# Designing a minibinder against an N-acetyltransferase domain-containing protein

Target sequence: MPSLTFRAPTPADTDRCFEIENTAYEGDEAATHAKIATRIAQYPQGFLLLEEDGIIVGFINSGCAHQVIMADEAFKELVGHDPDAPNVVIMSVVVDPAHQGKGYSTRLMEAFVEQARGLGKRTIHLMCKERHVALYRKLGYQYVRPSPSDHGGMAWHEMVMAL

Starting binder: SPEAIRSLLSIQKQIYEAMENDGSAADYEEIMDMVREFAAAQGGLFGREVEELLSYVDQMKNSDDDDEQAALFVEASGTIQALARLLREAAQ

The predicted pose of the binder on its target:
Amino acid sequence: MPSLTFRAPTPADTDRCFEIENTAYEGDEAATHAKIATRIAQYPQGFLLLEEDGIIVGFINSGCAHQVIMADEAFKELVGHDPDAPNVVIMSVVVDPAHQGKGYSTRLMEAFVEQARGLGKRTIHLMCKERHVALYRKLGYQYVRPSPSDHGGMAWHEMVMAL
Amino acid sequence: SPEAIRSLLSIQKQIYEAMENDGSAADYEEIMDMVREFAAAQGGLFGREVEELLSYVDQMKNSDDDDEQAALFVEASGTIQALARLLREAAQ
């Protein structure tokens, strides 16, 4: 049985996280190396890694907002982020394609939700492709609206969980 | 204070917008005035962090290099987050 651990990142994890992000997303959907580095440096407490046998295989990263505007591109660089704000905004939920099909995205999300509850957060917001809406509903998210943005050429969908 | 945190986030947004929109020297001077007003409202606390933030914004004002400005913005954002942490700690 593989050993699974969850942890916050350090700057040394940036290259591996970017590799996973860039492999898992297509075109302009993937965050740049610089954005990943910024999220690790500025808010490691909202960045959760999953390791399998000491190897990073997936992560969630986030920021916190007083007012959630999913179309706000500046927030992807943590502009407007306040760790005391009640609303969590997920920017990436990703598992290395080589390790997909093992339930790791569910394990990551469950651990992340429990962390957010422990911090007294009120909501978690994310964007997903249409094919993932049913999965996130099953995990406790409710559908809000389609994105006004067409990043990646396909519609994204805003979802929210009340904690 | 929630008002002080809002001021810091507003300053951060203004720096970001000035960088993204090729802001003038006057735009950056206005942002530095916002930082000085923030500092005055704090009664002289956090002077080191305030001086660092002013320095980063001043360097952005004087830079013609997009990569240099982006690096300075990351530093300014870090200082803003440090100020926000210090404000929260002082309120406890």

All structures and outcomes here come from comparing computed models of the complex, and none is measured.

## Helix 1 and the target loop around G80

Round 1 makes the binder change Q12->A. This variant should bind the target far less tightly than the starting binder, which remains the working design. Q12 rests against target V79 and hydrogen-bonds to the backbone of target G80. Alanine is shorter and cannot make that bond, a likely reason why the variant has no reliably modelled position on the target.

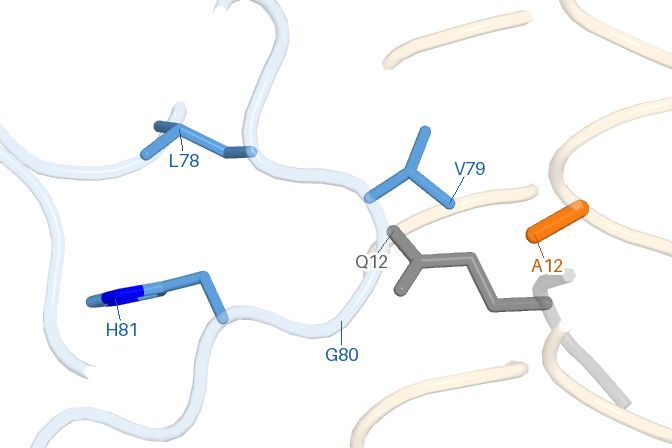
Q12->A, with the old side chain in gray, the new one in orange and target L78, V79, G80 and H81 in blue. In every panel, a dashed line is a polar contact in that particular model; the text follows the consensus of the predictions, so the two can differ.

If the binder takes on L9->Q in round 2, its engagement with the target will likely be severely impaired. L9 lies against target G80, where the absence of a side chain lets leucine approach the backbone. Polar glutamine may cover that surface poorly, though the modelled complex is too uncertain to show its contacts.

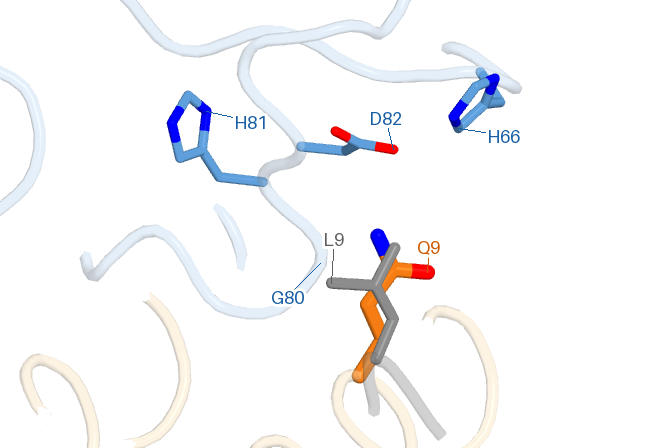
L9->Q beside target H66, G80, H81 and D82.

With L9->S/R88->K in round 3, predicted binding weakens sharply. Serine replaces the leucine on target G80, while lysine replaces a helix 4 arginine that forms salt bridges with target D82 and D84. No dependable binding arrangement emerges, and this round alone cannot divide the blame.

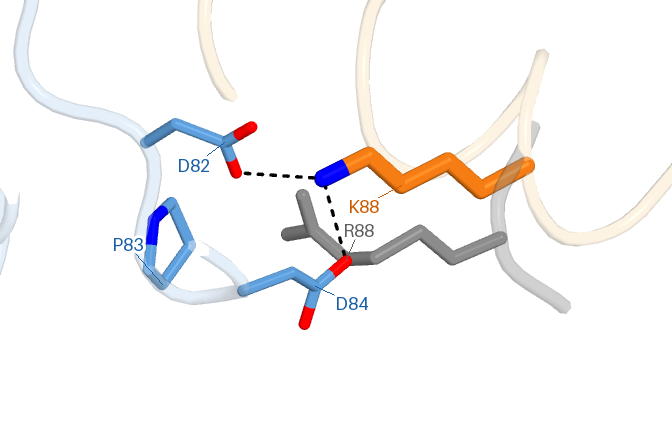
R88->K beside target D82, P83 and D84.

## Helix 4, from target T38 to D84

According to the prediction, G78->Q in round 4 makes the binder about equally good at holding the target. Glycine only grazes target Q42, whereas glutamine settles against it. The added contact brings no clear benefit, so the working design keeps glycine.

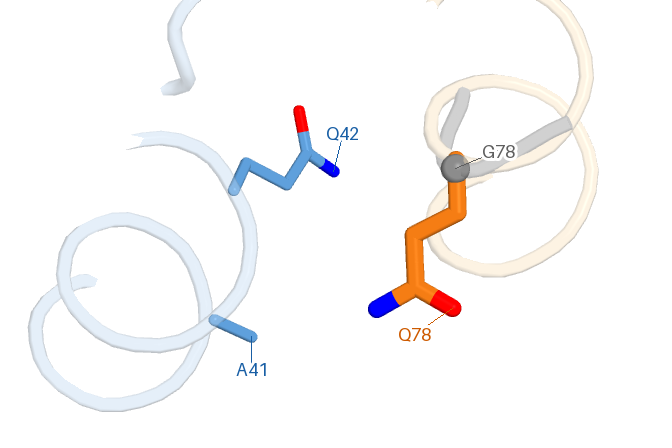
G78->Q near target A41 and Q42.

Round 5 tests V74->L, and the computed verdict is neutral. Valine brushes target T38 and Q42, and the longer leucine makes fuller contact with T38. Extra packing against this target helix again seems to matter little, and valine stays.

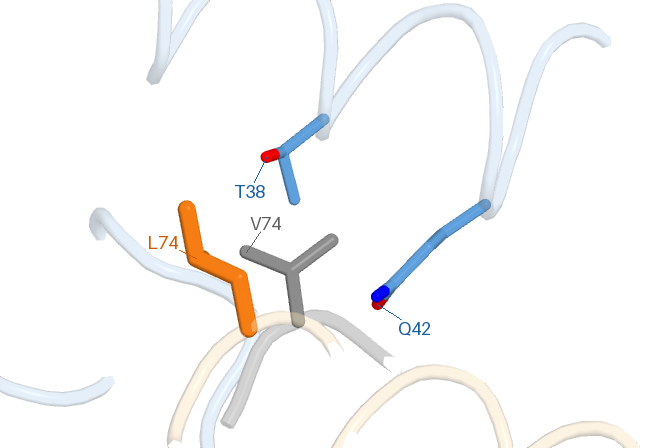
V74->L near target T38 and Q42.

The R88->A variant of round 6 should bind less tightly than the working design. Arginine pairs its positive charge with target D82 and D84 and also lies against D84. Alanine keeps only a glancing contact with D84, so the lost salt bridges and packing probably explain the drop.

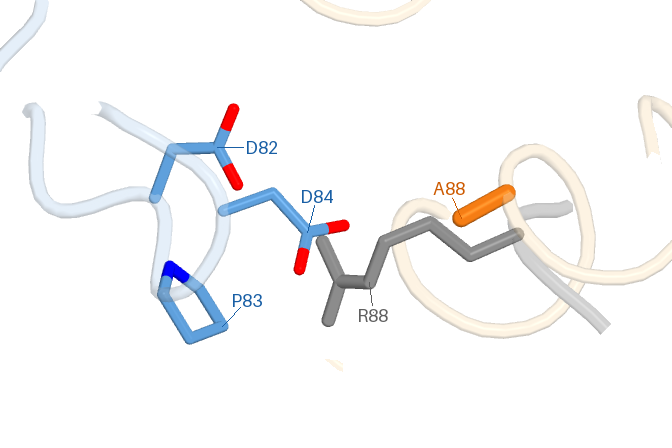
R88->A with target D82, P83 and D84.

If the binder takes on Q81->N in round 7, its engagement will likely be impaired. The shorter asparagine keeps glutamine's hydrogen bond to the backbone of target H81 and adds contact with target P83. Binder Q12 also gains a hydrogen bond to the backbone of target L78. These contacts do not explain the loss, and glutamine stays.

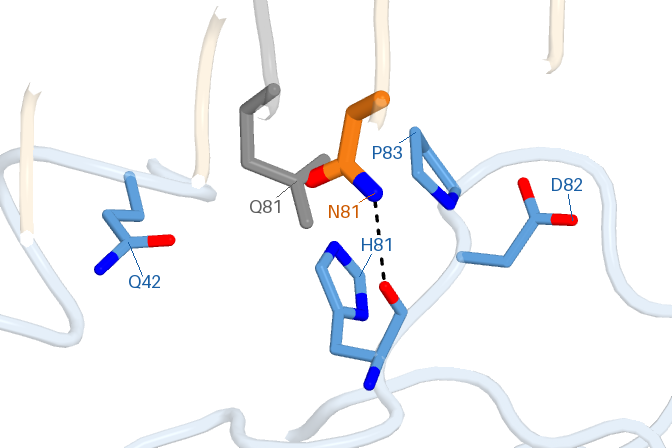
Q81->N among target Q42, H81, D82 and P83.

## Helix 1 and target D72 and E77

With K13->R in round 8, predicted binding improves, and the variant becomes the working design. Both side chains form a salt bridge with target D72 and lean on target V79, but arginine's broad, flat charged group may fit better. Binder Q12 also gains the hydrogen bond to target L78, although round 7 shows that this bond does not guarantee an improvement.

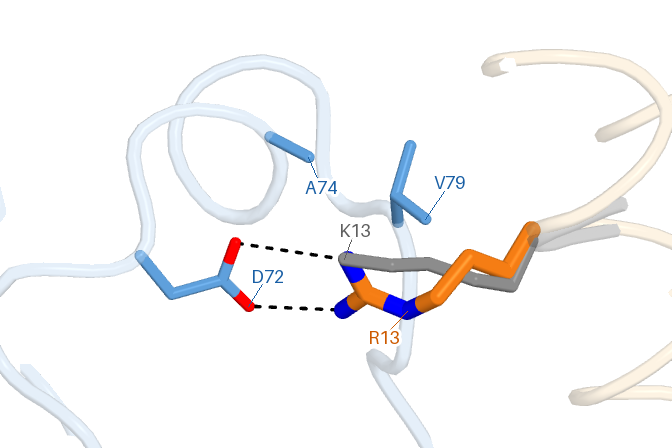
K13->R beside target D72, A74 and V79.

According to the prediction, E20->K/L87->V in round 9 makes the binder better at holding the target, and both changes are carried forward. Binder E20 puts a negative charge near target E77, and lysine turns that repulsion into a salt bridge. Position 87 on helix 4 has no consistent target contact before or after. The charge reversal is the more plausible cause, but neither change is tested alone.

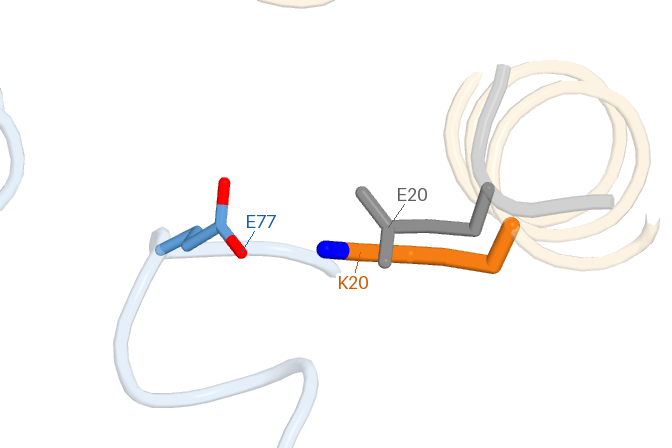
E20->K opposite target E77.

## Both helices along target H81 to D84

Round 10 tests Q81->R, and the computed verdict is a loss. Arginine hydrogen-bonds to target Q42 and the backbone of target L78, and it rests on target H81 without glutamine's bond to that backbone. Binder Q12 loses its bond to L78, and the backbone of binder V74 loses one to Q42. The long side chain appears to take over its neighbours' partners.

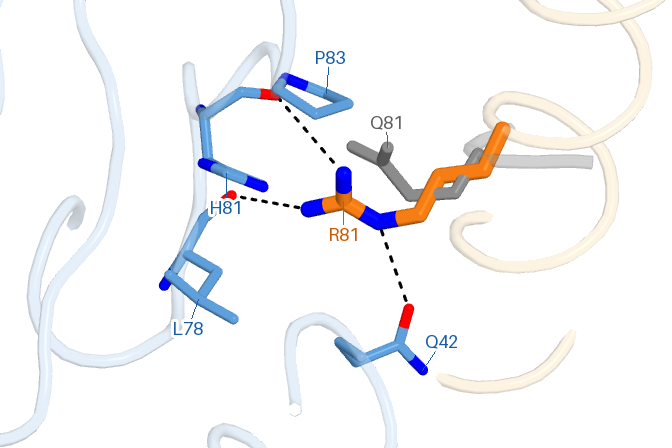
Q81->R among target Q42, L78, H81 and P83.

The R88->M variant of round 11 should bind far less tightly than the working design. Methionine is long but uncharged, so both salt bridges, to target D82 and D84, disappear and only a faint contact with D84 remains. Together with the alanine result, this suggests that the position needs positive charge.

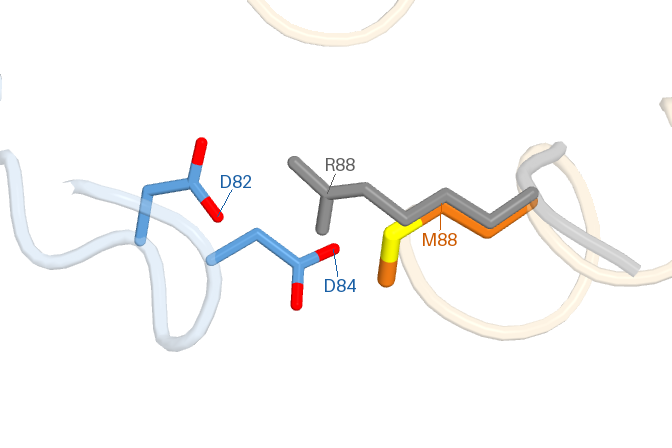
R88->M beside target D82 and D84.

If the binder takes on L9->Y in round 12, its engagement will likely be greatly impaired. Tyrosine gives up leucine's contact with target G80, lying instead against target H81 and D82 and hydrogen-bonding to the H81 backbone. A close nonpolar fit over G80 seems to be worth more than these new contacts.

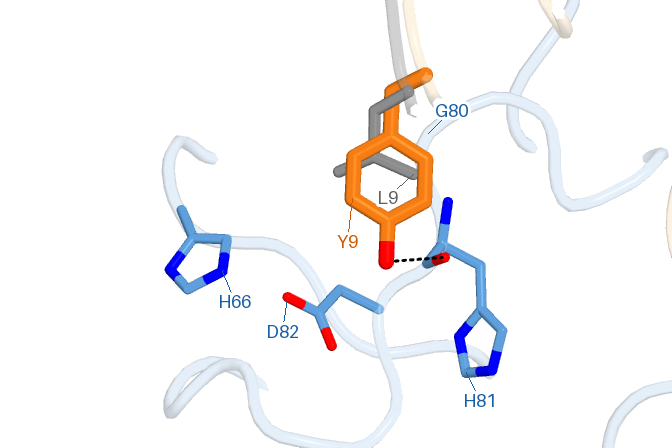
L9->Y with target H66, G80, H81 and D82.

With A84->M in round 13, modelled binding improves, and methionine joins the working design. Alanine at this helix 4 position has no consistent target contact, while methionine reaches target D82. Even an aspartate offers carbon atoms to pack against, and the flexible side chain probably fills spare room beside the loop.

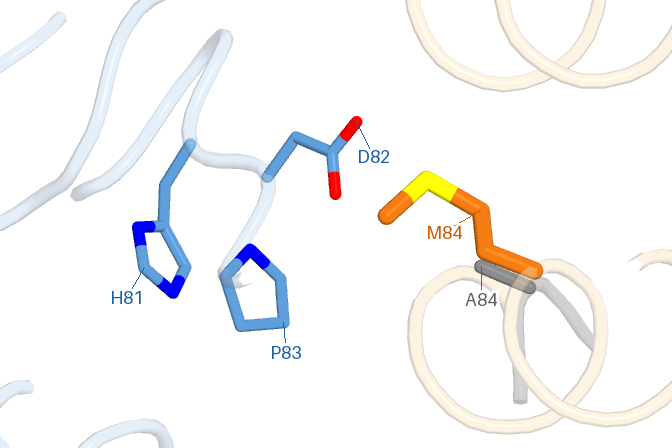
A84->M near target H81, D82 and P83.

According to the prediction, R88->K in round 14 leaves the binder's hold on the target about the same, and arginine stays. Lysine preserves the salt bridges to target D82 and D84 and the packing on D84, so either positive residue appears to serve. This points to L9->S as the likely trouble in round 3, although the working design has changed since then.

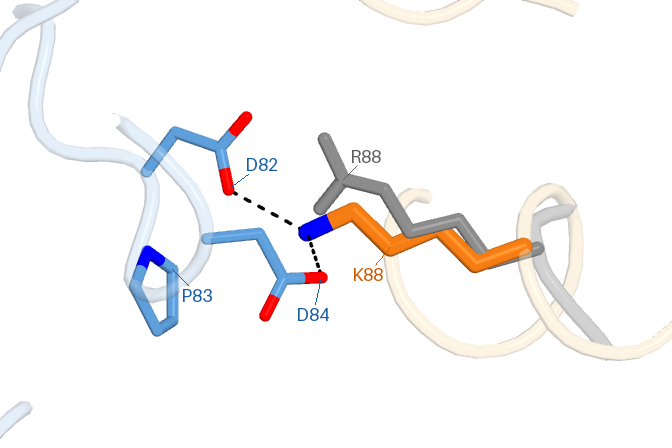
R88->K with target D82, P83 and D84.

## Helix 1 around target V79

Round 15 tests Y16->M, and the computed verdict is a loss. The tyrosine ring spans target A74 and V79, whereas methionine touches only V79. A broad aromatic side chain probably covers this nonpolar patch better than a narrow, flexible one, and tyrosine stays.

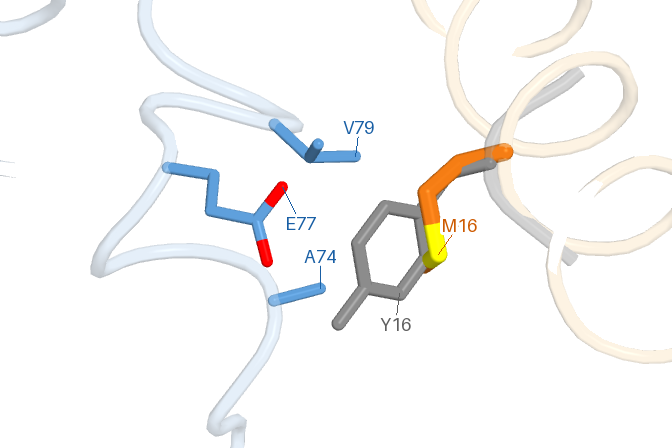
Y16->M beside target A74, E77 and V79.

The Q12->L variant of round 16 should bind far less tightly than the working design, and its placement on the target is uncertain. Q12 by now hydrogen-bonds to the backbones of target L78 and G80 while resting on V79. Leucine has similar bulk but no amide. Since alanine also fares badly, the hydrogen bonding is probably what matters.

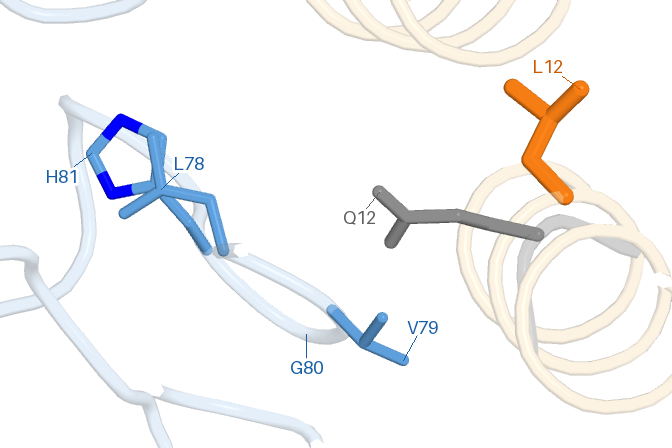
Q12->L, laid onto the earlier design's pose, beside target L78, V79, G80 and H81.

## The whole interface

The best design is the working design from round 13. It carries K13->R/E20->K/A84->M/L87->V and is predicted to bind far better than the starting binder, with a confidently modelled interface.

Its sequence: SPEAIRSLLSIQRQIYEAMKNDGSAADYEEIMDMVREFAAAQGGLFGREVEELLSYVDQMKNSDDDDEQAALFVEASGTIQALMRLVREAAQ

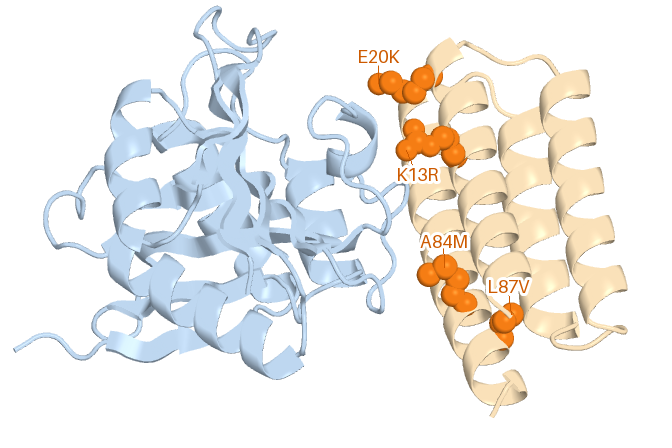
The whole final complex, with the target in pale blue, the binder in pale orange and the side chains that differ from the start as orange spheres.

The predictions favor a binder that grips the target loop from L78 to D84 with helices 1 and 4. On helix 1, they favor leucine at 9 over target G80, glutamine at 12 to bond with the loop backbone, arginine at 13 facing target D72, and tyrosine at 16 across target A74 and V79. Lysine at 20 probably helps opposite target E77, though it is tested only alongside L87->V.

On helix 4, they favor glutamine at 81 against the backbone of target H81, methionine at 84 on target D82, and arginine or lysine at 88 to pair with target D82 and D84. Binder F73 also contacts target V79 but is never varied, and the larger side chains tried at binder positions 74 and 78 make little difference.

In the binder, the predictions argue against polar replacements or a tyrosine ring at 9, loss of the amide at 12, methionine at 16, asparagine or arginine at 81, and an uncharged side chain at 88. They also warn against adding contacts at the expense of those already holding the loop.